Student: The target is a PepSY domain-containing protein from Laribacter, or possibly one domain of it: MSPAPYAVALLAFSSTPVLADPPATPCTQAPRSEWMSDEKLLTAVRQQGYKLKRFDMERNCAEVEGWNAQGARVELRLDPTSARVVSCKYK

The starting binder is a nanobody: QVQLAESGGGLVQAGGSLRLSCAASGRDVIIFLMGWFRQAPGKERDFVAGITLSRGTTYYADSVKGRFTITRDNYKNTLYLQMDSLKPEDTAVYYCKGKYFDVITGLIDDVWGQGTLVTVSS

The two are predicted to dock like this:
């Protein structure tokens, strides 16, 4: 008798549409000791194909103003532990 | 083309205070670390204080802790050093230093100001 595979819990995520740019919510709850340095964050954003104009940190997010690879103006919020883009606002 | 311009140096009596300023200018750069160094005659340039862009984390040489305060106005790209309880051994040329990211080339480099003289008399 084969062991029944435990059903992988089907994580049916109901996603609601994002109707507006969210307020400045944190990008991570990780402590600041786990954040990448400014130098590494800037380099990682550049390596993802963005041109940077401005870089800042606010509410546990790395915030970048700049341009994407197509030249469109963007504002990014990134997780400072990984340089993962959490949100992108086109201008 | 990043430039740093220091100001605020001068002659002050021991126990007195001075505030140094460093105005940063330049296109297509992000200055992510700024600091103050000082050089007394015949000595090497020594670290005084530094501050990071993103976290505002401050670092101080042991010899100035509790007496000097570094701050940065990110909007104006201006670095300040408030120097209190000055001693004759604080006499030096004070240099502003920035570490920056060139947004065109993606390279990281350093820039120094020309220095401002602080003389502390007894």
């Amino acid at each position: 008798m084969s062991p029944a595979p435990y059903a992988v819990a089907l994580l049916a995520f109901s996603s609601t549409p994002v109707l507006a740019d969210p307020p400045a919510t944190p990008c991570t709850q990780a402590p600041r000791s786990e954040w990448m340095s400014d130098e590494k964050l800037l380099t990682a954003v550049r390596q993802q194909g963005y041109k940077l104009k401005r870089f800042d940190m606010e509410r546990n997010c790395a915030e970048v103003e700049g341009w994407n690879a197509q030249g469109a103006r963007v504002e990014l919020r990134l997780d400072p532990t990984s340089a993962r883009v959490v949100s992108c606002k086109y201008k | 083309q990043v430039q740093l311009a220091e100001s605020g140096g001068g002659l002050v009596q021991a126990g007195g205070s001075l505030r140094l300023s460093c105005a940063a200018s330049g296109r297509d750069v992000i200055i992510f670390l700024m600091g103050w160094f000082r050089q007394a005659p015949g000595k090497e340039r020594d670290f005084v204080a530094g501050i990071t862009l993103s976290r505002g984390t401050t670092y101080y040489a042991d010899s100035v802790k509790g007496r000097f305060t570094i701050t940065r106005d990110n909007y104006k790209n201006t670095l300040y050093l408030q120097m209190d309880s000055l001693k004759p051994e604080d006499t030096a040329v004070y240099y502003c230093k920035g570490k920056y990211f060139d947004v065109i080339t993606g390279l990281i480099d350093d820039v120094w100001g020309q220095g401002t003289l602080v003389t502390v008399s007894s």

Where does it sit?

Tutor: On a site combining the target's helix from Asp38 to Arg46, its strand from Lys51 to Met57, and loop residues Trp35 to Ser37. Numbering is sequential along each chain, with no antibody scheme. All structures and binding effects here are predictions, and nothing is measured.

Student: In CDR3, the binder's Phe101 rests against the target's Leu42, Arg46 and Leu52. What does F101L do?

Tutor: It is predicted to be harmless, about level with the start, which remains the current lead. Leucine keeps the target's Leu42 and Arg46 but loses Leu52. A smaller hydrophobic side chain apparently covers enough of this patch.

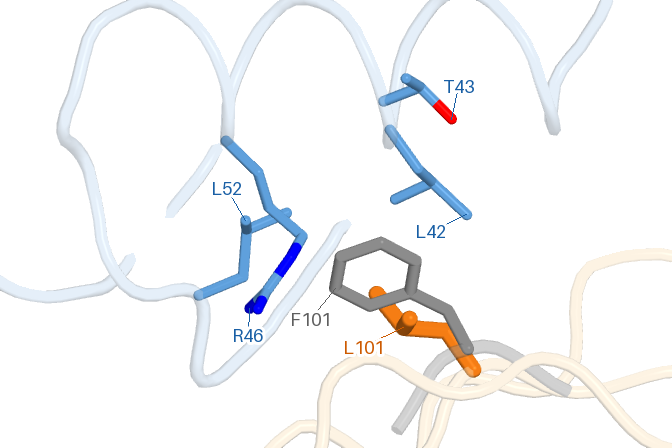
F101L beside the target's Leu42, Arg46 and Leu52, with the old side chain gray, the new one orange and target residues blue. Throughout, dashed lines are the polar contacts of just the one model drawn; the text goes by what most predictions agree on, which may be fewer bonds.

Student: The binder's Ile30, in CDR1, contacts the target's Leu42, Leu52, Arg54 and Phe55. How about I30N?

Tutor: That is expected to reduce affinity, and the design has no reliable placement on the target. Asparagine is similar in size but polar, so it probably suits these largely hydrophobic neighbours poorly.

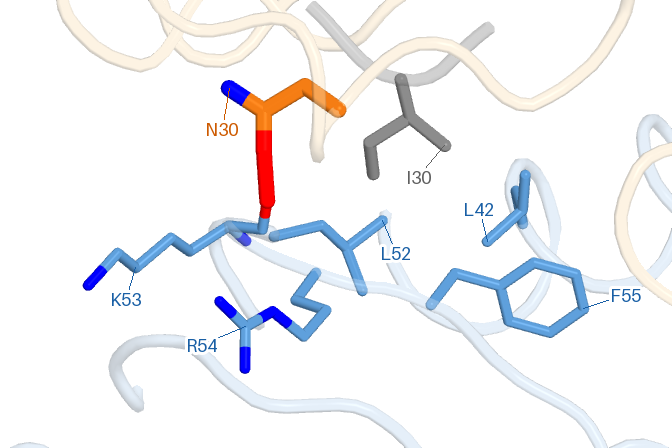
I30N among the target's Leu42, Leu52, Arg54 and Phe55.

Student: In CDR2, the binder's Ser54 hydrogen-bonds to the target's Asp38 through both side chain and backbone, and touches Phe55 and Met57. The binder's Arg55 lies against the target's Trp35. What about S54D with R55I?

Tutor: Together they are predicted to destabilize the complex greatly. The binding geometry becomes uncertain. The pair adds a negative charge and removes a positive one near the target's Asp38, but this design cannot separate their effects.

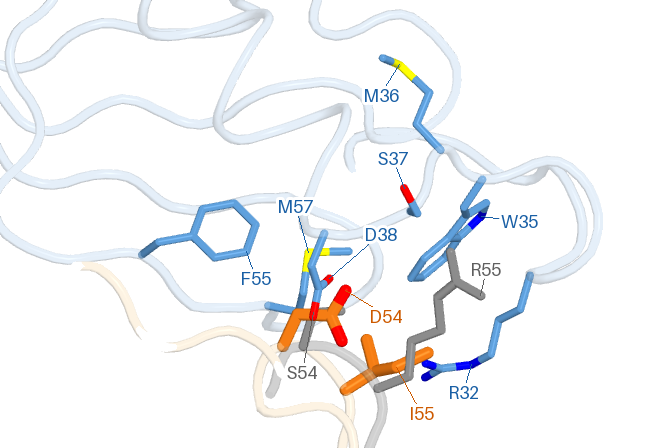
S54D and R55I, overlaid on the earlier pose near the target's Trp35, Asp38, Phe55 and Met57.

Student: And S54D alone, replacing that same hydrogen-bonding serine?

Tutor: It is predicted to be very harmful by itself, again without a dependable pose. Aspartate likely swaps a hydrogen-bond donor for a charge that repels the target's Asp38. That could account for the previous result without clearing R55I.

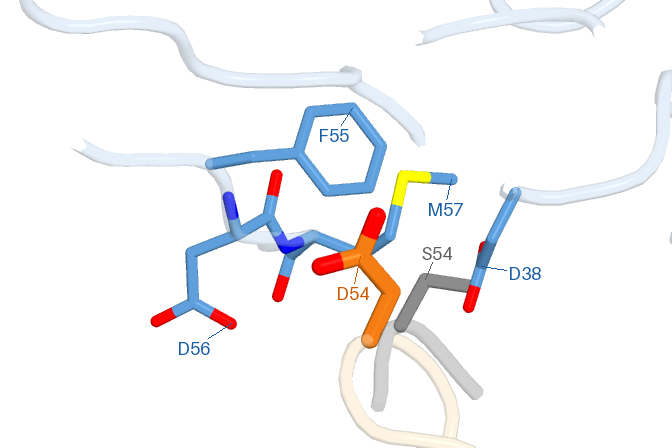
S54D, overlaid on the earlier pose beside the target's Asp38, Phe55, Asp56 and Met57.

Student: The binder's Leu53 touches the target's Phe55 and makes a backbone hydrogen bond to Asp38, while the binder's Ile104 grazes the target's Arg46. What happens with L53P and I104L?

Tutor: The design is a poorer predicted binder, and its contacts are unclear. Proline lacks a backbone NH and restricts loop shape, which might disturb the bond to the target's Asp38, though I104L could also contribute.

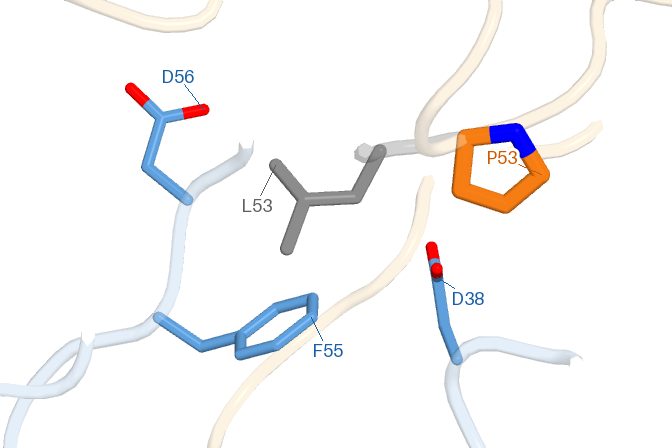
L53P near the target's Asp38, Phe55 and Asp56.

Student: Suppose S54K replaces the binder's serine at the target's Asp38, and G106L replaces a binder glycine that just brushes the target's Arg46?

Tutor: This combination is expected to reduce affinity, with no trustworthy pose. Lysine's charge should suit aspartate, but its length may not fit the serine's space. Losing glycine could also strain CDR3, so the cause stays open.

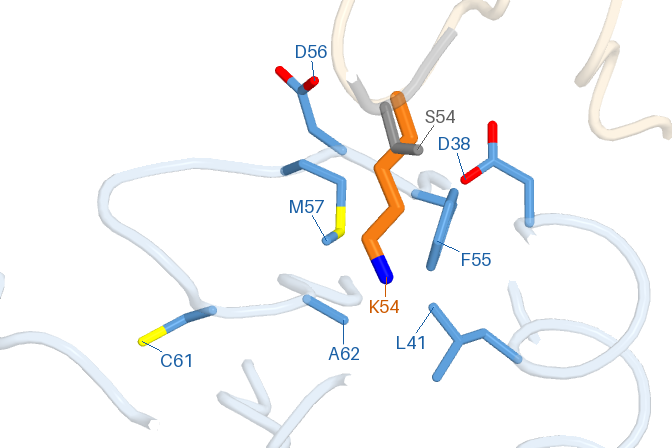
S54K, overlaid on the earlier pose near the target's Asp38, Leu41, Phe55 and Met57.

Student: What about R55L with G106I? The binder's arginine meets the target's Trp35, and the glycine has that faint contact with Arg46.

Tutor: They make a much poorer predicted binder, whose position is unresolved. A positive charge disappears near the target's Asp38, and a branched residue replaces a flexible one. Either might be responsible.

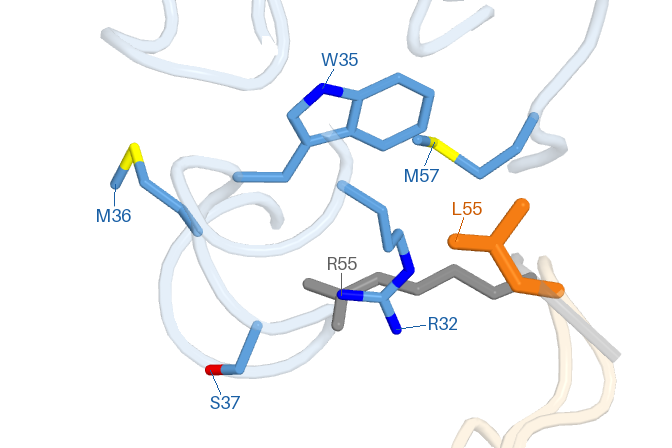
R55L near the target's Arg32, Trp35, Met36 and Met57.

Student: The binder's Ile108, in CDR3, leans on the target's Glu39. How does I108Y fare?

Tutor: It is predicted to be harmful, and no clear pose emerges. Tyrosine could in principle hydrogen-bond to glutamate, but its ring may be too bulky beside the helix.

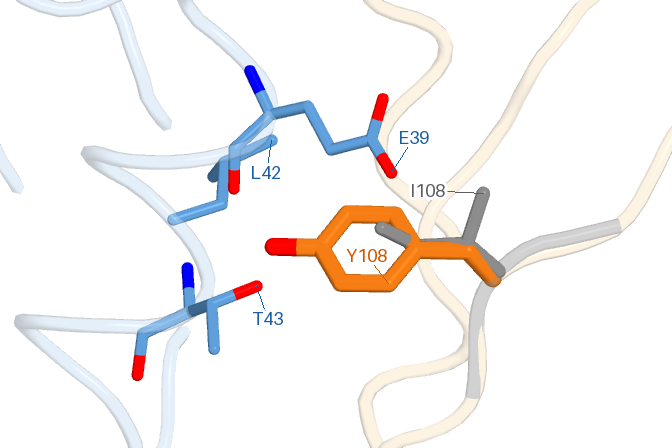
I108Y, overlaid on the earlier pose beside the target's Glu39, Leu42 and Thr43.

Student: And L53E, where the binder's leucine touches the target's Phe55 and its backbone bonds to Asp38?

Tutor: It is predicted to destabilize the complex, leaving the contacts uncertain. Glutamate probably sacrifices hydrophobic contact while bringing negative charge toward the target's Asp38, Glu39 and Asp56. The starting design is still the current lead.

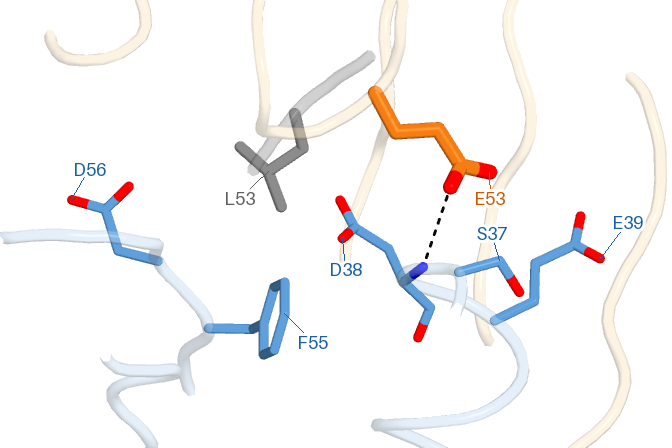
L53E near the target's Asp38, Glu39, Phe55 and Asp56.

Student: The binder's Val103, in CDR3, sits against the target's Leu52. What does V103T do?

Tutor: It is expected to enhance affinity greatly, and this design becomes the current lead. Threonine keeps the contact with the target's Leu52 and gains a backbone hydrogen bond to Arg46. Elsewhere, the binder's Arg55 forms a salt bridge with the target's Asp38. Threonine is shaped like valine but more polar, so it may preserve the fit while letting the loop settle differently. The new bond is not attributed to its hydroxyl.

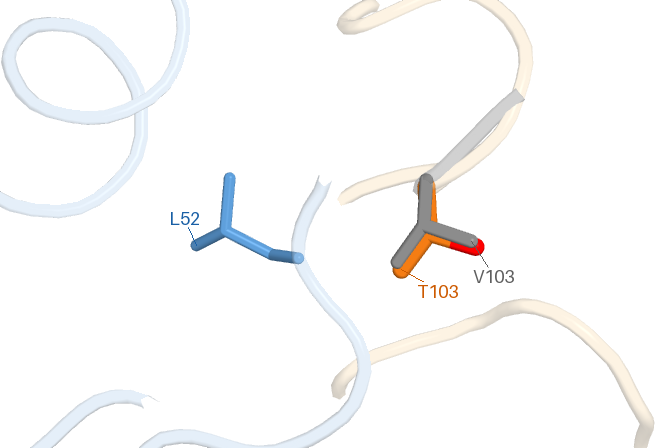
V103T beside the target's Leu52.

Student: With Thr103 in the binder, what about I30S, at the isoleucine touching the target's Leu42, Leu52, Arg54 and Phe55?

Tutor: That is predicted to be very harmful, and the binder has no well-defined pose. Serine is small and polar, so it likely leaves the hydrophobic patch between helix and strand unfilled.

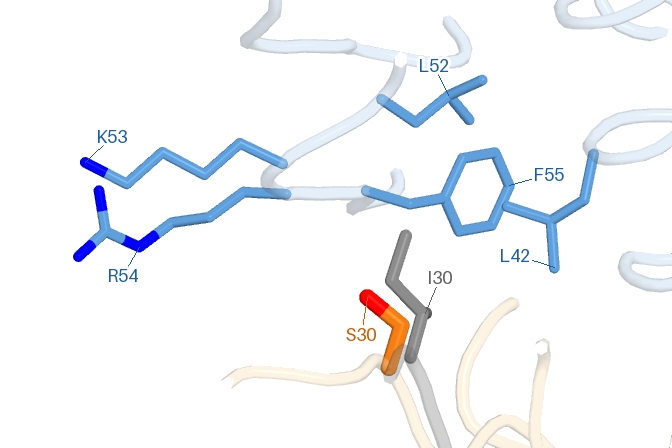
I30S, overlaid on the earlier pose among the target's Leu42, Leu52, Arg54 and Phe55.

Student: The binder's Phe32, in CDR1, lies along the target's Asp38, Glu39 and Leu42. How about F32A?

Tutor: Affinity is expected to fall sharply, and the placement becomes unreliable. The ring presumably covers the target's Leu42 and the nonpolar parts of the acidic residues, which a methyl group cannot do.

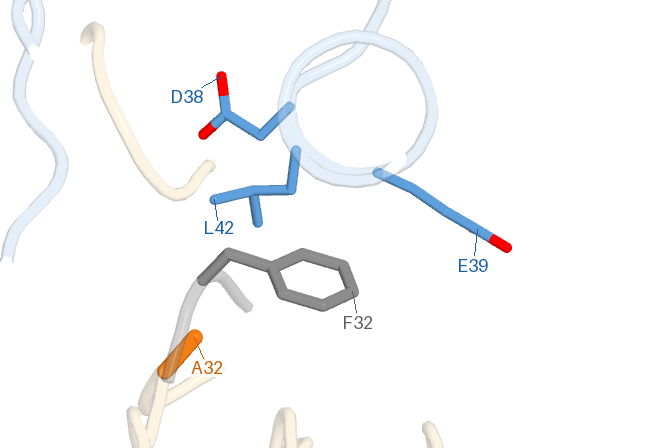
F32A, overlaid on the earlier pose beside the target's Asp38, Glu39 and Leu42.

Student: Neither the binder's Thr57 in CDR2 nor its Asp109 in CDR3 touches the target consistently. What happens with T57I and D109G?

Tutor: The pair is predicted to be helpful, and both join V103T in the current lead. Neither new residue makes a lasting target contact, so the contacts don't explain the gain. Loop shape or the loss of a negative charge might matter, but neither change can be credited alone.

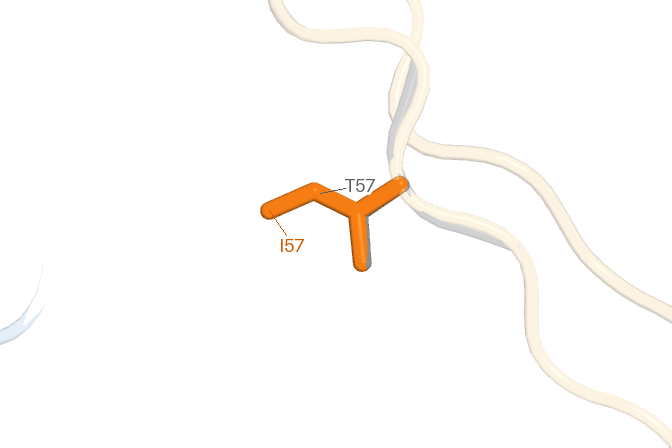
T57I, with no target residue close enough to be drawn.

Student: The binder's Ile30 now touches the target's Lys53 as well as Leu42, Leu52, Arg54 and Phe55. What does I30N do in this setting?

Tutor: It gives a much poorer predicted binder, with no convincing pose. As with the earlier asparagine and serine, a polar side chain seems unable to replace isoleucine's hydrophobic contact.

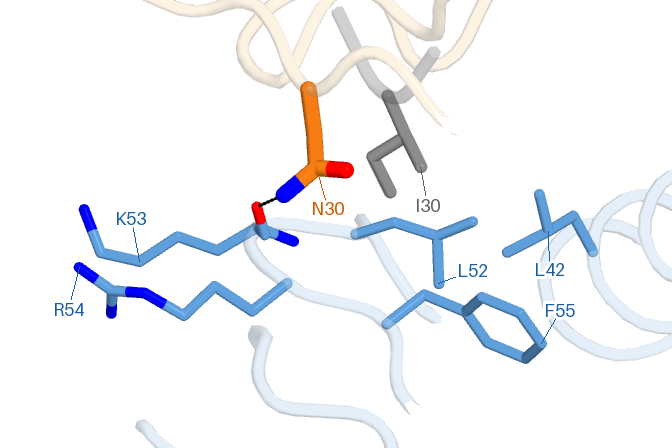
I30N among the target's Leu42, Leu52, Lys53, Arg54 and Phe55.

Student: And F32R, replacing the binder's ring against the target's Asp38, Glu39 and Leu42?

Tutor: It is predicted to destabilize the complex severely, and the arrangement is uncertain. Arginine looks like a match for the acidic residues, but both it and alanine fare badly. That suggests the ring's broad hydrophobic surface matters more here than opposite charge.

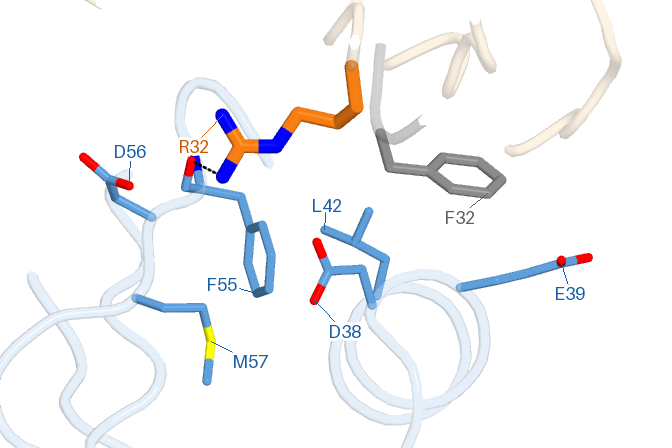
F32R near the target's Asp38, Glu39, Leu42 and Phe55.

Student: In the current lead, the binder's Arg55 forms a salt bridge with the target's Asp38, hydrogen-bonds to the Met36 backbone and touches Met57. What about R55H?

Tutor: That is expected to reduce affinity greatly. The pose shifts, and histidine instead hydrogen-bonds to the target's Arg32 and rests against it and Trp35. The binder's Ile30 loses the target's Lys53, and the binder's Ser54 loses the target's Phe55. Shorter and mostly neutral, histidine probably cannot reproduce arginine's links.

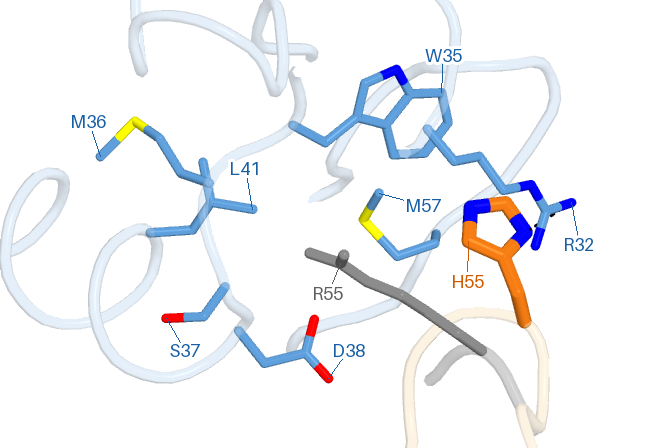
R55H near the target's Arg32, Trp35, Met36, Asp38 and Met57.

Student: The binder's Ile108 still contacts the target's Glu39. How does I108Y fare in the current lead?

Tutor: Here it is predicted to be very harmful, without a credible pose. Tyrosine loses ground in both settings, consistent with limited room for a large ring.

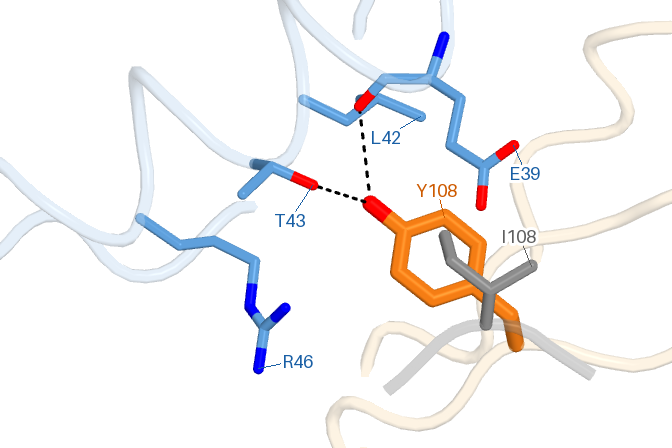
I108Y near the target's Glu39, Leu42, Thr43 and Arg46.

Student: What about R55K, at the binder's arginine that engages the target's Met36, Asp38 and Met57?

Tutor: The design is a far poorer predicted binder. Lysine lies against the target's Trp35 and keeps none of those interactions. The binder's Ser54 gains a backbone hydrogen bond to the target's Asp38 but loses Phe55, and the binder's Ile30 loses the target's Lys53. Charge alone seems insufficient. Arginine's long reach and flat guanidinium group probably let it bond to the aspartate and the backbone at once.

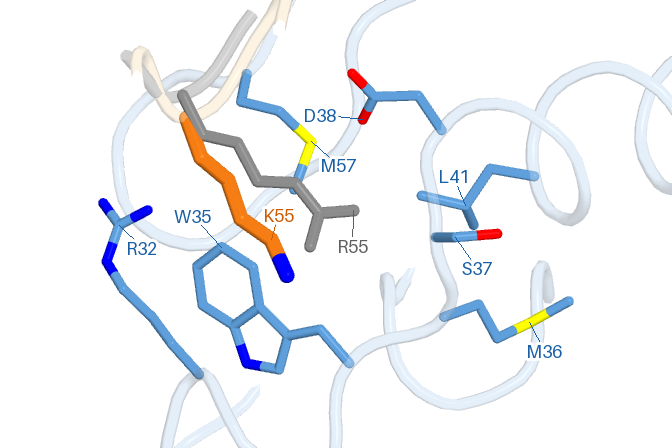
R55K near the target's Trp35, Met36, Asp38 and Met57.

Student: The binder's Lys99, in CDR3, only skims the target's Glu39. What does K99R do?

Tutor: It is predicted to stabilize the complex, and this design becomes the current lead. Arginine makes no persistent target contact, so the contacts leave the gain unexplained. An indirect effect on CDR3 is possible.

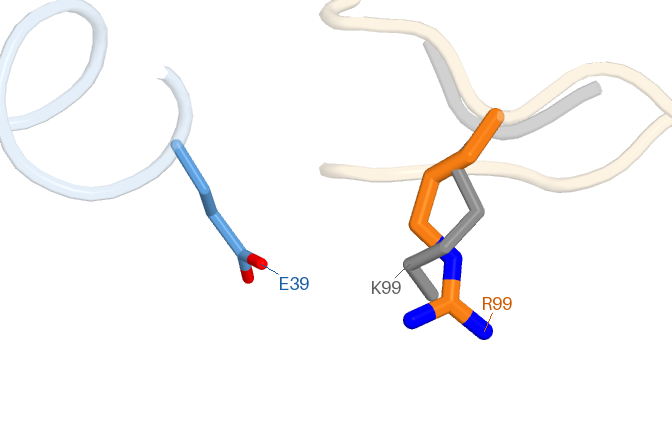
K99R near the target's Glu39.

Student: Which design is best overall?

Tutor: The one carrying T57I, K99R, V103T and D109G. It is a much better predicted binder than the start, with a confidently modelled interface. Its sequence is: QVQLAESGGGLVQAGGSLRLSCAASGRDVIIFLMGWFRQAPGKERDFVAGITLSRGITYYADSVKGRFTITRDNYKNTLYLQMDSLKPEDTAVYYCKGRYFDTITGLIGDVWGQGTLVTVSS

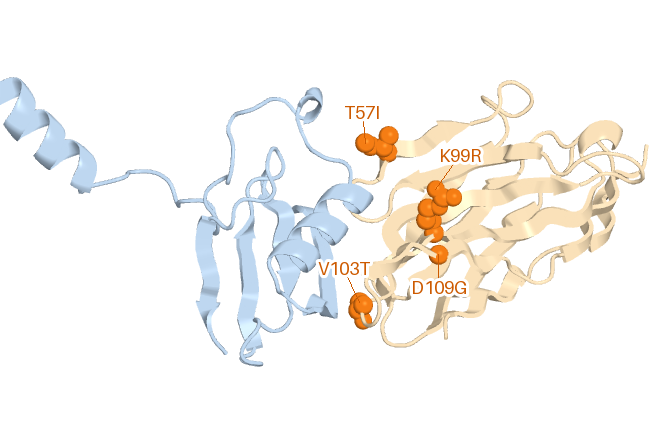
The final complex, with the target pale blue, the binder pale orange and the side chains that differ from the start as orange spheres.

Student: So what does this target want from a binder?

Tutor: The predictions favor hydrophobic cover over the target's Leu42, Leu52 and Phe55. The binder supplies it with isoleucine at 30, an aromatic ring at 32, and phenylalanine or leucine at 101. At the target's Asp38, they favor the binder's small hydrogen-bonding Ser54 and specifically arginine at 55, which also reaches the target's Met36 backbone.

At the target's Arg46, the favored design makes backbone hydrogen bonds from the binder's Thr103 and Ile104, while the binder's Ile108 rests against the target's Glu39. The binder's Arg99, and Ile57 with Gly109 as a pair, are favored without steady contacts.

On the binder, the predictions argue against polar residues at 30, alanine or arginine at 32, acidic residues at 53 or 54, histidine or lysine at 55, and tyrosine at 108. Proline at 53, lysine at 54, hydrophobic residues at 55, leucine at 104 and bulk at 106 appear only in unfavorable pairs, so their individual effects remain uncertain.